Interviewer: Which surface of the target does the binder cover?

Designer: The target is a plasmid maintenance system antidote protein from Cyanophyceae. The binder, a 63-residue minibinder, covers a loop near its N-terminus and a neighbouring helical face that mixes hydrophobic and charged side chains.

Interviewer: Here is the target sequence: MIETTRTFTPDWVSPPGDTIADILEERDWTQVQLAERLGYTTKHISQLINGKAPINEETALKLERVLGSTTAFWLNREAQYRAALARIEEENRLKGWTCWLEGATRKSEIGV

And here is the starting binder: QSWRARLPPAEQYREVREFIEENLKSGSQEAYEELRREFKREFPGSTQFIFDFDALADQLAAQ

The two are predicted to dock like this:
């Protein structure tokens, strides 16, 4: 009752590939073994782990079957990751423009 | 500050969840990575704790 609205804007990024890699480590599986069980190439698995390939509905169903959890968990992880990347990219684009302006002014002050 | 010495036992799941939530509120990448690493070390051999940590972090980020 004390708080009715709360804003929490974390700057950390949590890729679903980290979840995959951690489970492989716990099970002592290689990426090759995962690729075989999912019916994907090893290249595709590497891309999933590194965030270069998206987790779509088909992939999420396969991950549930082979690694566990739920299809919803995997899809949510992907959605949160992509949202975080978009926010960071937008923030960096704005910072780059602002940083350029501040750098031109502040370098003259620091250089004194 | 390290959360490692303060992590509740795994059978006290509600307390573990609250502990993780409280320590993730800093919102920094360093705090997140440190906590995630220590959580995996304290609960080895169970992918369920990996799923639980990642789900909680996602839930907090979505608020």
């Amino acid at each position: 009752m004390i708080e009715t609205t709360r804003t929490f804007t974390p700057d950390w990024v949590s890729p679903p590939g980290d979840t995959i890699a951690d489970i492989l480590e716990e099970r002592d599986w290689t990426q090759v073994q995962l690729a075989e069980r999912l019916g994907y190439t090893t290249k595709h698995i590497s891309q999933l782990i590194n965030g270069k390939a998206p987790i779509n509905e088909e992939t999420a169903l396969k991950l549930e079957r082979v690694l566990g959890s739920t299809t919803a968990f995997w899809l949510n992880r992907e959605a949160q990751y992509r949202a975080a990347l978009a926010r960071i990219e937008e923030e960096n684009r704005l910072k780059g423009w602002t940083c350029w302006l501040e750098g031109a002014t502040r370098k003259s002050e620091i250089g004194v | 500050q390290s959360w490692r010495a303060r992590l509740p036992p795994a059978e006290q799941y509600r307390e573990v969840r609250e502990f993780i939530e409280e320590n993730l509120k800093s919102g920094s990448q360093e705090a997140y990575e440190e906590l995630r690493r220590e959580f995996k070390r304290e609960f080895p051999g169970s992918t369920q704790f990996i799923f639980d940590f990642d789900a909680l972090a996602d839930q907090l980020a979505a608020q």

What kind of evidence do we have?

Designer: Structures and binding effects alike are computed, not measured. Each trial edits the binder and is compared with the running best.

Interviewer: Would you tag D58->E as better, worse or a tie?

Designer: D58, in binder helix 4, forms a salt bridge with target R77 and rests against Q80. The prediction is far worse. The variant has no reliable bound arrangement. Its charge is unchanged, so side-chain length probably matters here.

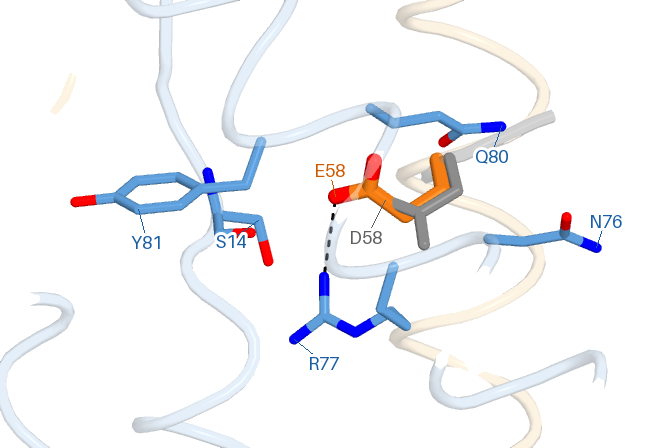
D58->E near target R77 and Q80, with the old side chain gray, the new one orange and target residues blue. The close-ups each come from a single predicted structure, whose polar contacts are dashed; a bond that most other predictions lack is treated as absent in the text.

Interviewer: Briefly, what does D58->S do to binding?

Designer: This replaces the same partner of target R77, and is predicted to impair binding severely. No dependable pose emerges. Serine is short but uncharged, which suggests that the position needs both aspartate's reach and its charge.

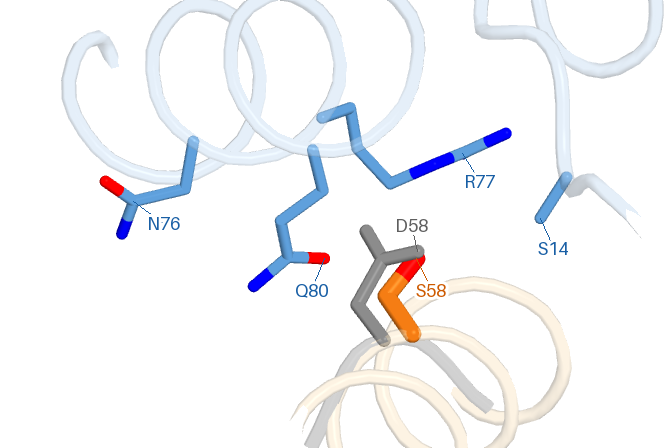
D58->S beside target R77 and Q80.

Interviewer: Is the binder weaker or stronger with K40->Y?

Designer: K40, in binder helix 3, makes a salt bridge with target D22. Predicted binding is much weaker, and the binder's placement becomes uncertain. Tyrosine likely cannot stand in for a positive charge facing that acid.

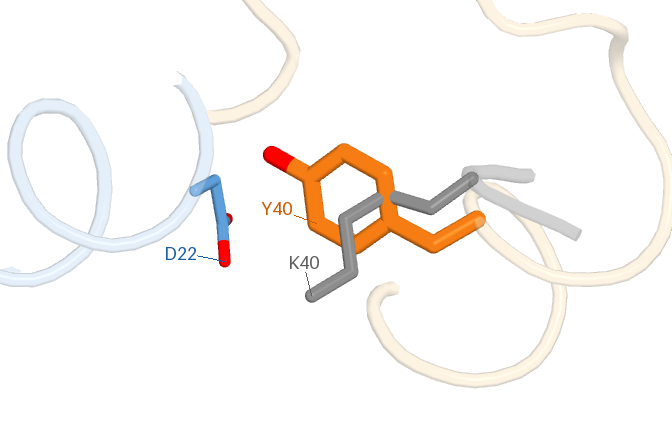
K40->Y near target D22, with the variant laid onto the earlier design's pose.

Interviewer: How do you rate E38->R, D54->Y and A55->S together?

Designer: E38, in binder helix 3, has no steady target contact. In helix 4, D54 hydrogen-bonds to target T19 and lies against F73 and R77, while binder A55 touches that same F73. The set is predicted to be highly beneficial and becomes the running best.

Y54 spreads across target D18, T19, D22, F73 and R77, hydrogen-bonding to D22 and the backbone of D18. Binder S55 still touches target F73, and binder R38 has no steady partner. Binder R36 and S46 also gain hydrogen bonds. The tyrosine looks influential, but this trial cannot separate the edits.

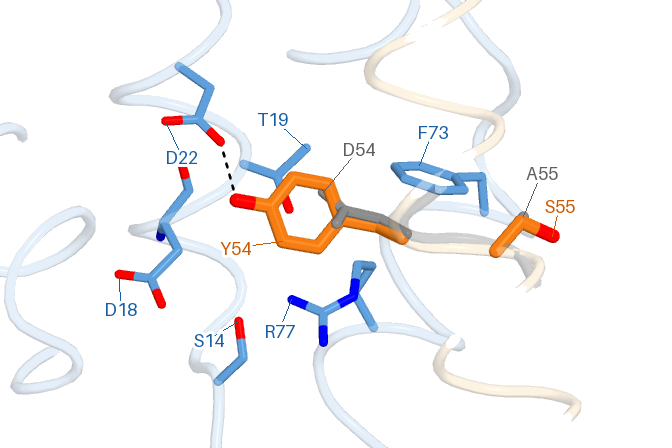
D54->Y and A55->S among target D18, T19, D22, F73 and R77.

Interviewer: Better, worse or a tie for Q29->I?

Designer: Q29, in binder helix 3, leans on target W12 and hydrogen-bonds to the V13 backbone, while its own backbone bonds to target D11. The variant is predicted to be worse. Isoleucine touches D11 and W12 but makes neither bond, and some contacts elsewhere disappear. This loop edge may prefer a polar neighbour.

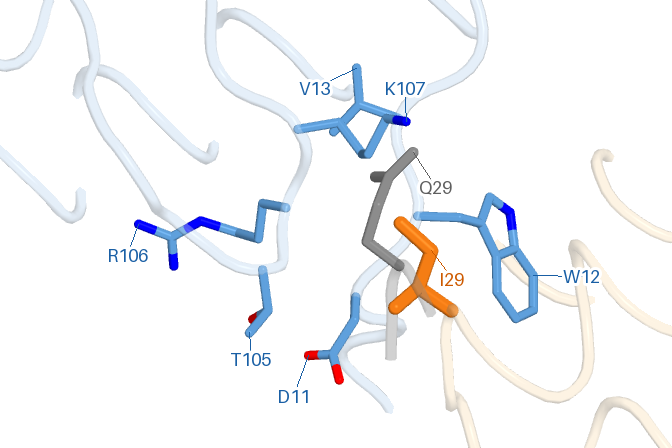
Q29->I against target D11, W12 and V13.

Interviewer: In short, how do L24->V and Y54->E affect binding?

Designer: L24, in a binder loop, touches target W12, and Y54 spans the patch around target D22 and F73. The pair greatly impairs predicted binding, leaving no trustworthy pose. Glutamate may be repelled by target D18 and D22, though the shorter valine could also contribute.

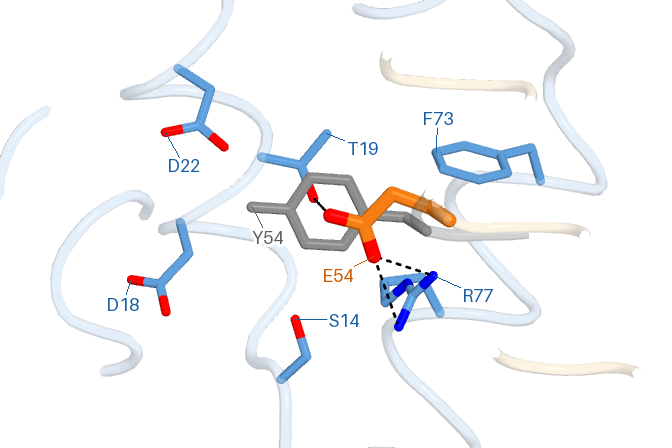
Y54->E near target D18, D22, F73 and R77.

Interviewer: Weaker or stronger with Y54->D alone?

Designer: This restores the starting residue where tyrosine bonds to target D18 and D22, while keeping binder R38 and S55. Modelled binding is much weaker. Aspartate hydrogen-bonds to target T19, touches F73 and forms a salt bridge with R77, but no longer reaches D18 or D22. That isolates the tyrosine as important, probably because it both fills the space and satisfies polar groups.

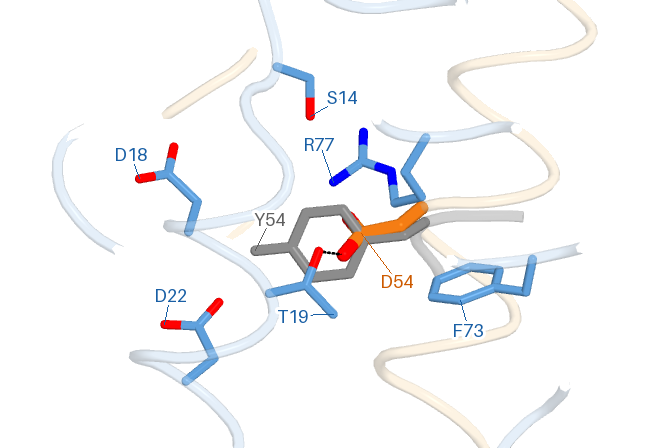
Y54->D among target D18, T19, D22, F73 and R77.

Interviewer: Rate the combination of G27->K, Y54->L and L60->Y.

Designer: G27, in a binder loop, shares a backbone hydrogen bond with target D11. Y54 bonds to target D18 and D22, and L60, in binder helix 4, touches target F8. The combination is predicted to be very harmful, with no clear docking arrangement. Leucine lacks tyrosine's hydroxyl, and the loop may need glycine's flexibility, but no single edit can be blamed.

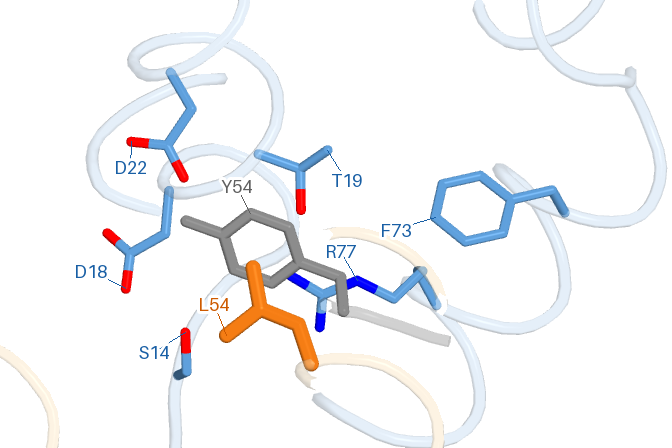
Y54->L near target T19, D22 and F73.

Interviewer: Which tag fits A10->E with Q29->E: better, worse or tie?

Designer: A10, in binder helix 2, has no lasting target contact, and Q29 meets target D11, W12 and V13. The prediction is better, so both edits join the running best. E10 stays off the interface, and E29 rests on target W12. Binder L24 gains contact with target F8, while binder T47 eases away from target R27. These contacts do not clearly explain the gain or show which edit supplies it.

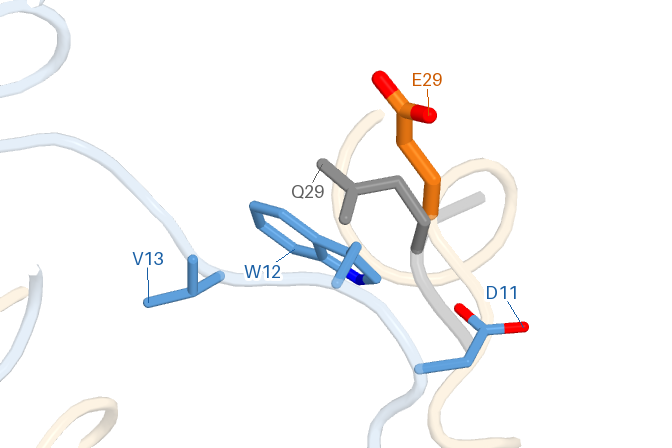
Q29->E beside target D11, W12 and V13.

Interviewer: Briefly, T47->D and binding?

Designer: T47, in binder helix 4, only grazes target I23, E26 and R27. Essentially no effect is predicted, so threonine stays. Aspartate gains a salt bridge with target R27, while binder E29 ends up near the like-charged target D11. That repulsion, or the cost of pulling water off the new pair, may cancel the benefit.

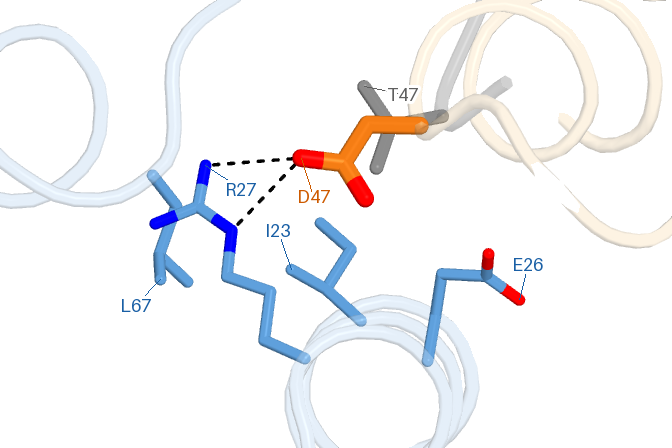
T47->D near target I23, E26 and R27.

Interviewer: Does Y54->K make the binder weaker or stronger?

Designer: Y54 covers target D18, T19, F73 and R77 and hydrogen-bonds to D22. Binding is expected to be far weaker, and no convincing pose remains. Lysine could complement the nearby acids, but charge apparently cannot replace the ring and hydroxyl, and target R77 may repel it.

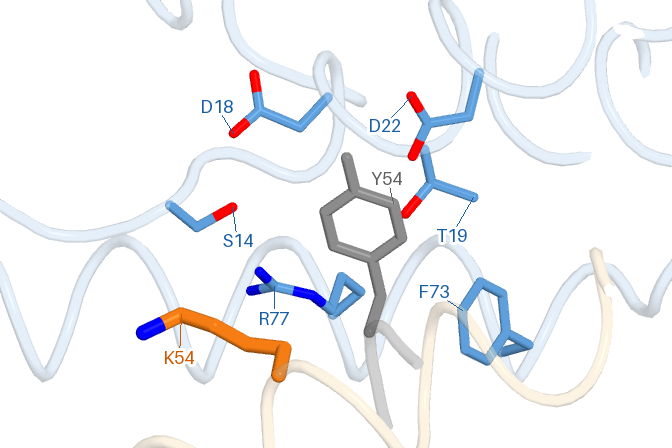
Y54->K among target D18, D22, F73 and R77.

Interviewer: How does D58->S rate on the present running best?

Designer: D58 still pairs with target R77 and touches Q80. The edit is computed to be very harmful. Serine hydrogen-bonds to both residues, but the salt bridge is gone and binder Y54 loses contact with target R77. Neutral hydrogen bonds seem a poor substitute for the charge pair, which may also position the arginine.

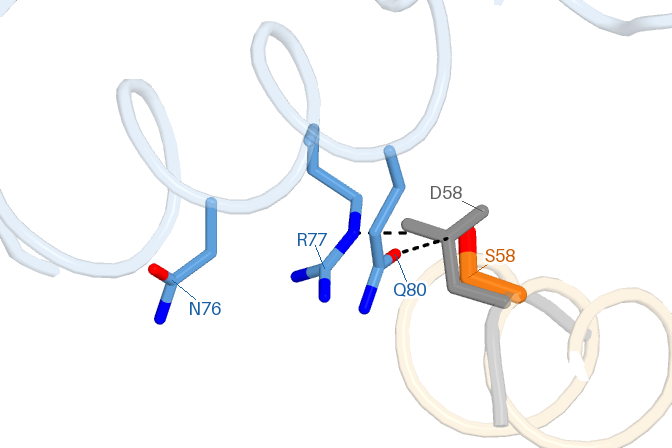
D58->S beside target N76, R77 and Q80.

Interviewer: Tag E33->Y, R36->D and T47->Q together: better, worse or tie?

Designer: In binder helix 3, E33 has no steady partner, while R36 forms salt bridges with target D18 and D22. Binder T47 brushes target I23, E26 and R27. The prediction is far worse, and the binder cannot be placed reliably. Putting an acid opposite acids is a plausible cause, although it is not tested alone.

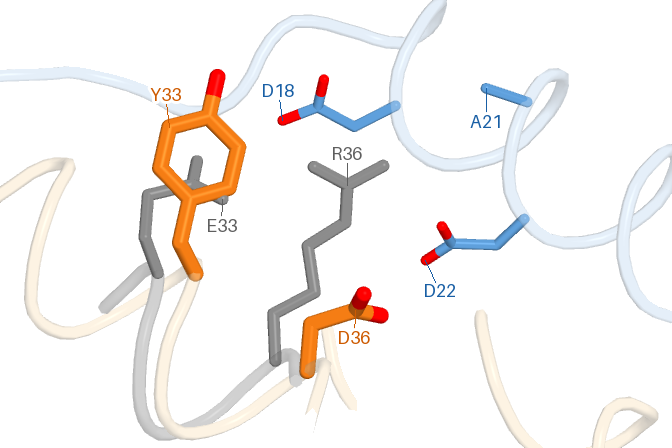
R36->D and E33->Y near target D18, A21 and D22, with the variant laid onto the earlier design's pose.

Interviewer: What does A57->L do to binding?

Designer: A57, in binder helix 4, makes no consistent target contact. The edit improves predicted binding and enters the running best. Leucine reaches target W12, and binder Y32 gains a hydrogen bond to target D18. The larger hydrophobic side chain probably fills space beside the tryptophan that alanine leaves open.

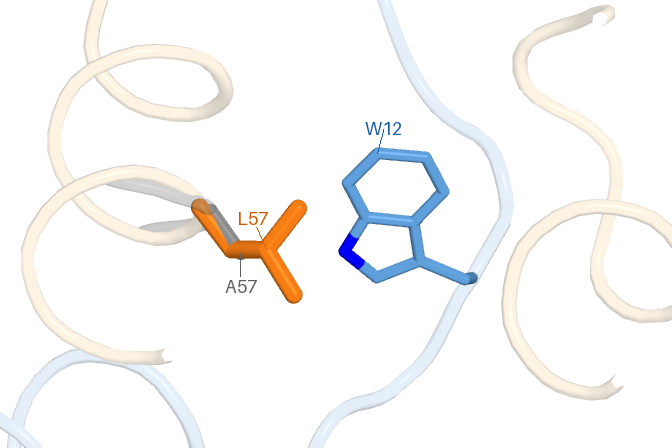
A57->L next to target W12.

Interviewer: Weaker or stronger with F51->I and Y54->D?

Designer: F51, in binder helix 4, nestles among target I23, G68, S69, F73 and W74, and binder Y54 covers the adjoining patch. Predicted binding is much weaker. Isoleucine keeps only target S69 and F73, and aspartate pairs with target R77 but gives up D18 and D22. The binder shifts, losing some contacts with the target loop. Y54->D is unfavorable alone in an earlier trial, so isoleucine's share is unclear.

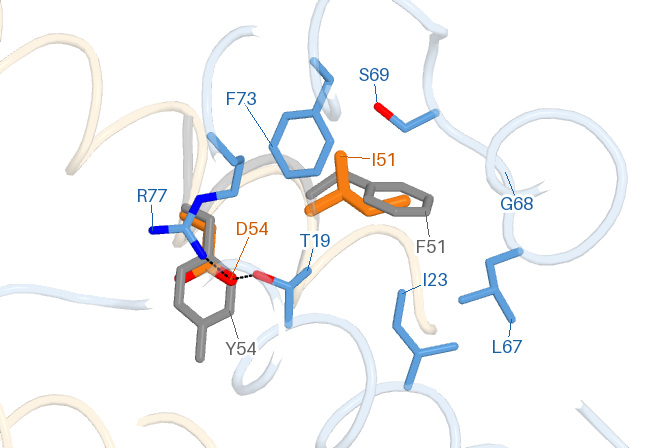
F51->I and Y54->D among target T19, I23, S69, F73 and R77.

Interviewer: What is your rating for Y32->W with Y54->F?

Designer: Y32, in binder helix 3, lies against target W12 and hydrogen-bonds to S14 and D18. Binder Y54 hydrogen-bonds to target D22. The pair is predicted to be very harmful, and no credible pose results. Both positions stay aromatic but lose their hydroxyls, so missing hydrogen bonds could be responsible, as could tryptophan's bulk.

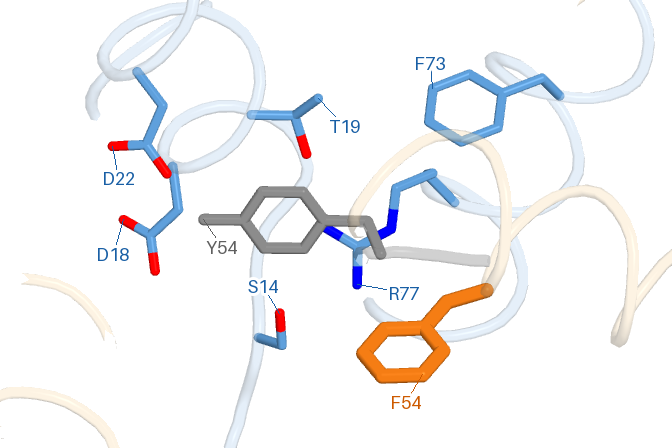
Y54->F near target D18, D22 and F73, with the variant laid onto the earlier design's pose.

Interviewer: Which design comes out best overall?

Designer: The one carrying A10->E, Q29->E, E38->R, D54->Y, A55->S and A57->L. It is predicted to bind far better than the start, with a confidently modelled interface.

Its sequence is: QSWRARLPPEEQYREVREFIEENLKSGSEEAYEELRRRFKREFPGSTQFIFDFYSLLDQLAAQ

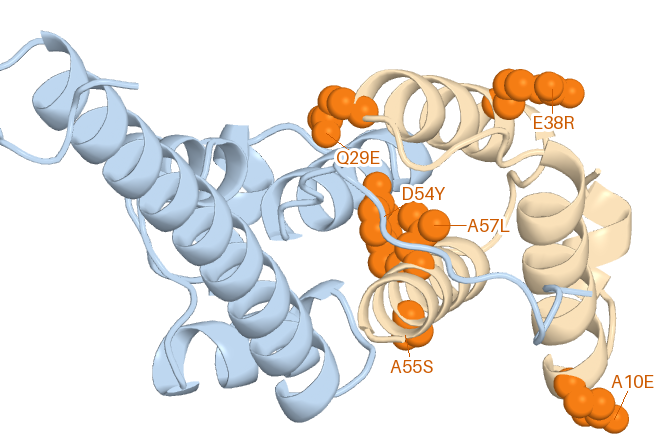
The whole final complex, with the target pale blue, the binder pale orange and side chains that differ from the start as orange spheres.

Interviewer: What does this target want from a binder?

Designer: The predictions favor tyrosine at binder position 54, lying across target T19, F73 and R77 and hydrogen-bonding to D22. They also favor aspartate at binder 58 opposite target R77, and positive side chains at binder 36 and 40 facing target D18, D22 and E25. Binder F51 supplies a large hydrophobic ring beside target I23, F73 and W74, though the evidence for positions 36 and 51 comes from combined edits.

Around target W12, the favored design has leucines at binder 24 and 57, tyrosine at 32 and a polar residue at 29, with binder G27 bonding to the target loop's backbone.

The predictions argue against replacing binder Y54 with a charged residue, lengthening or neutralizing D58, removing the positive charges that face the target's acids, or putting isoleucine at 29. They also give no reason to assume that an added salt bridge helps, as position 47 shows.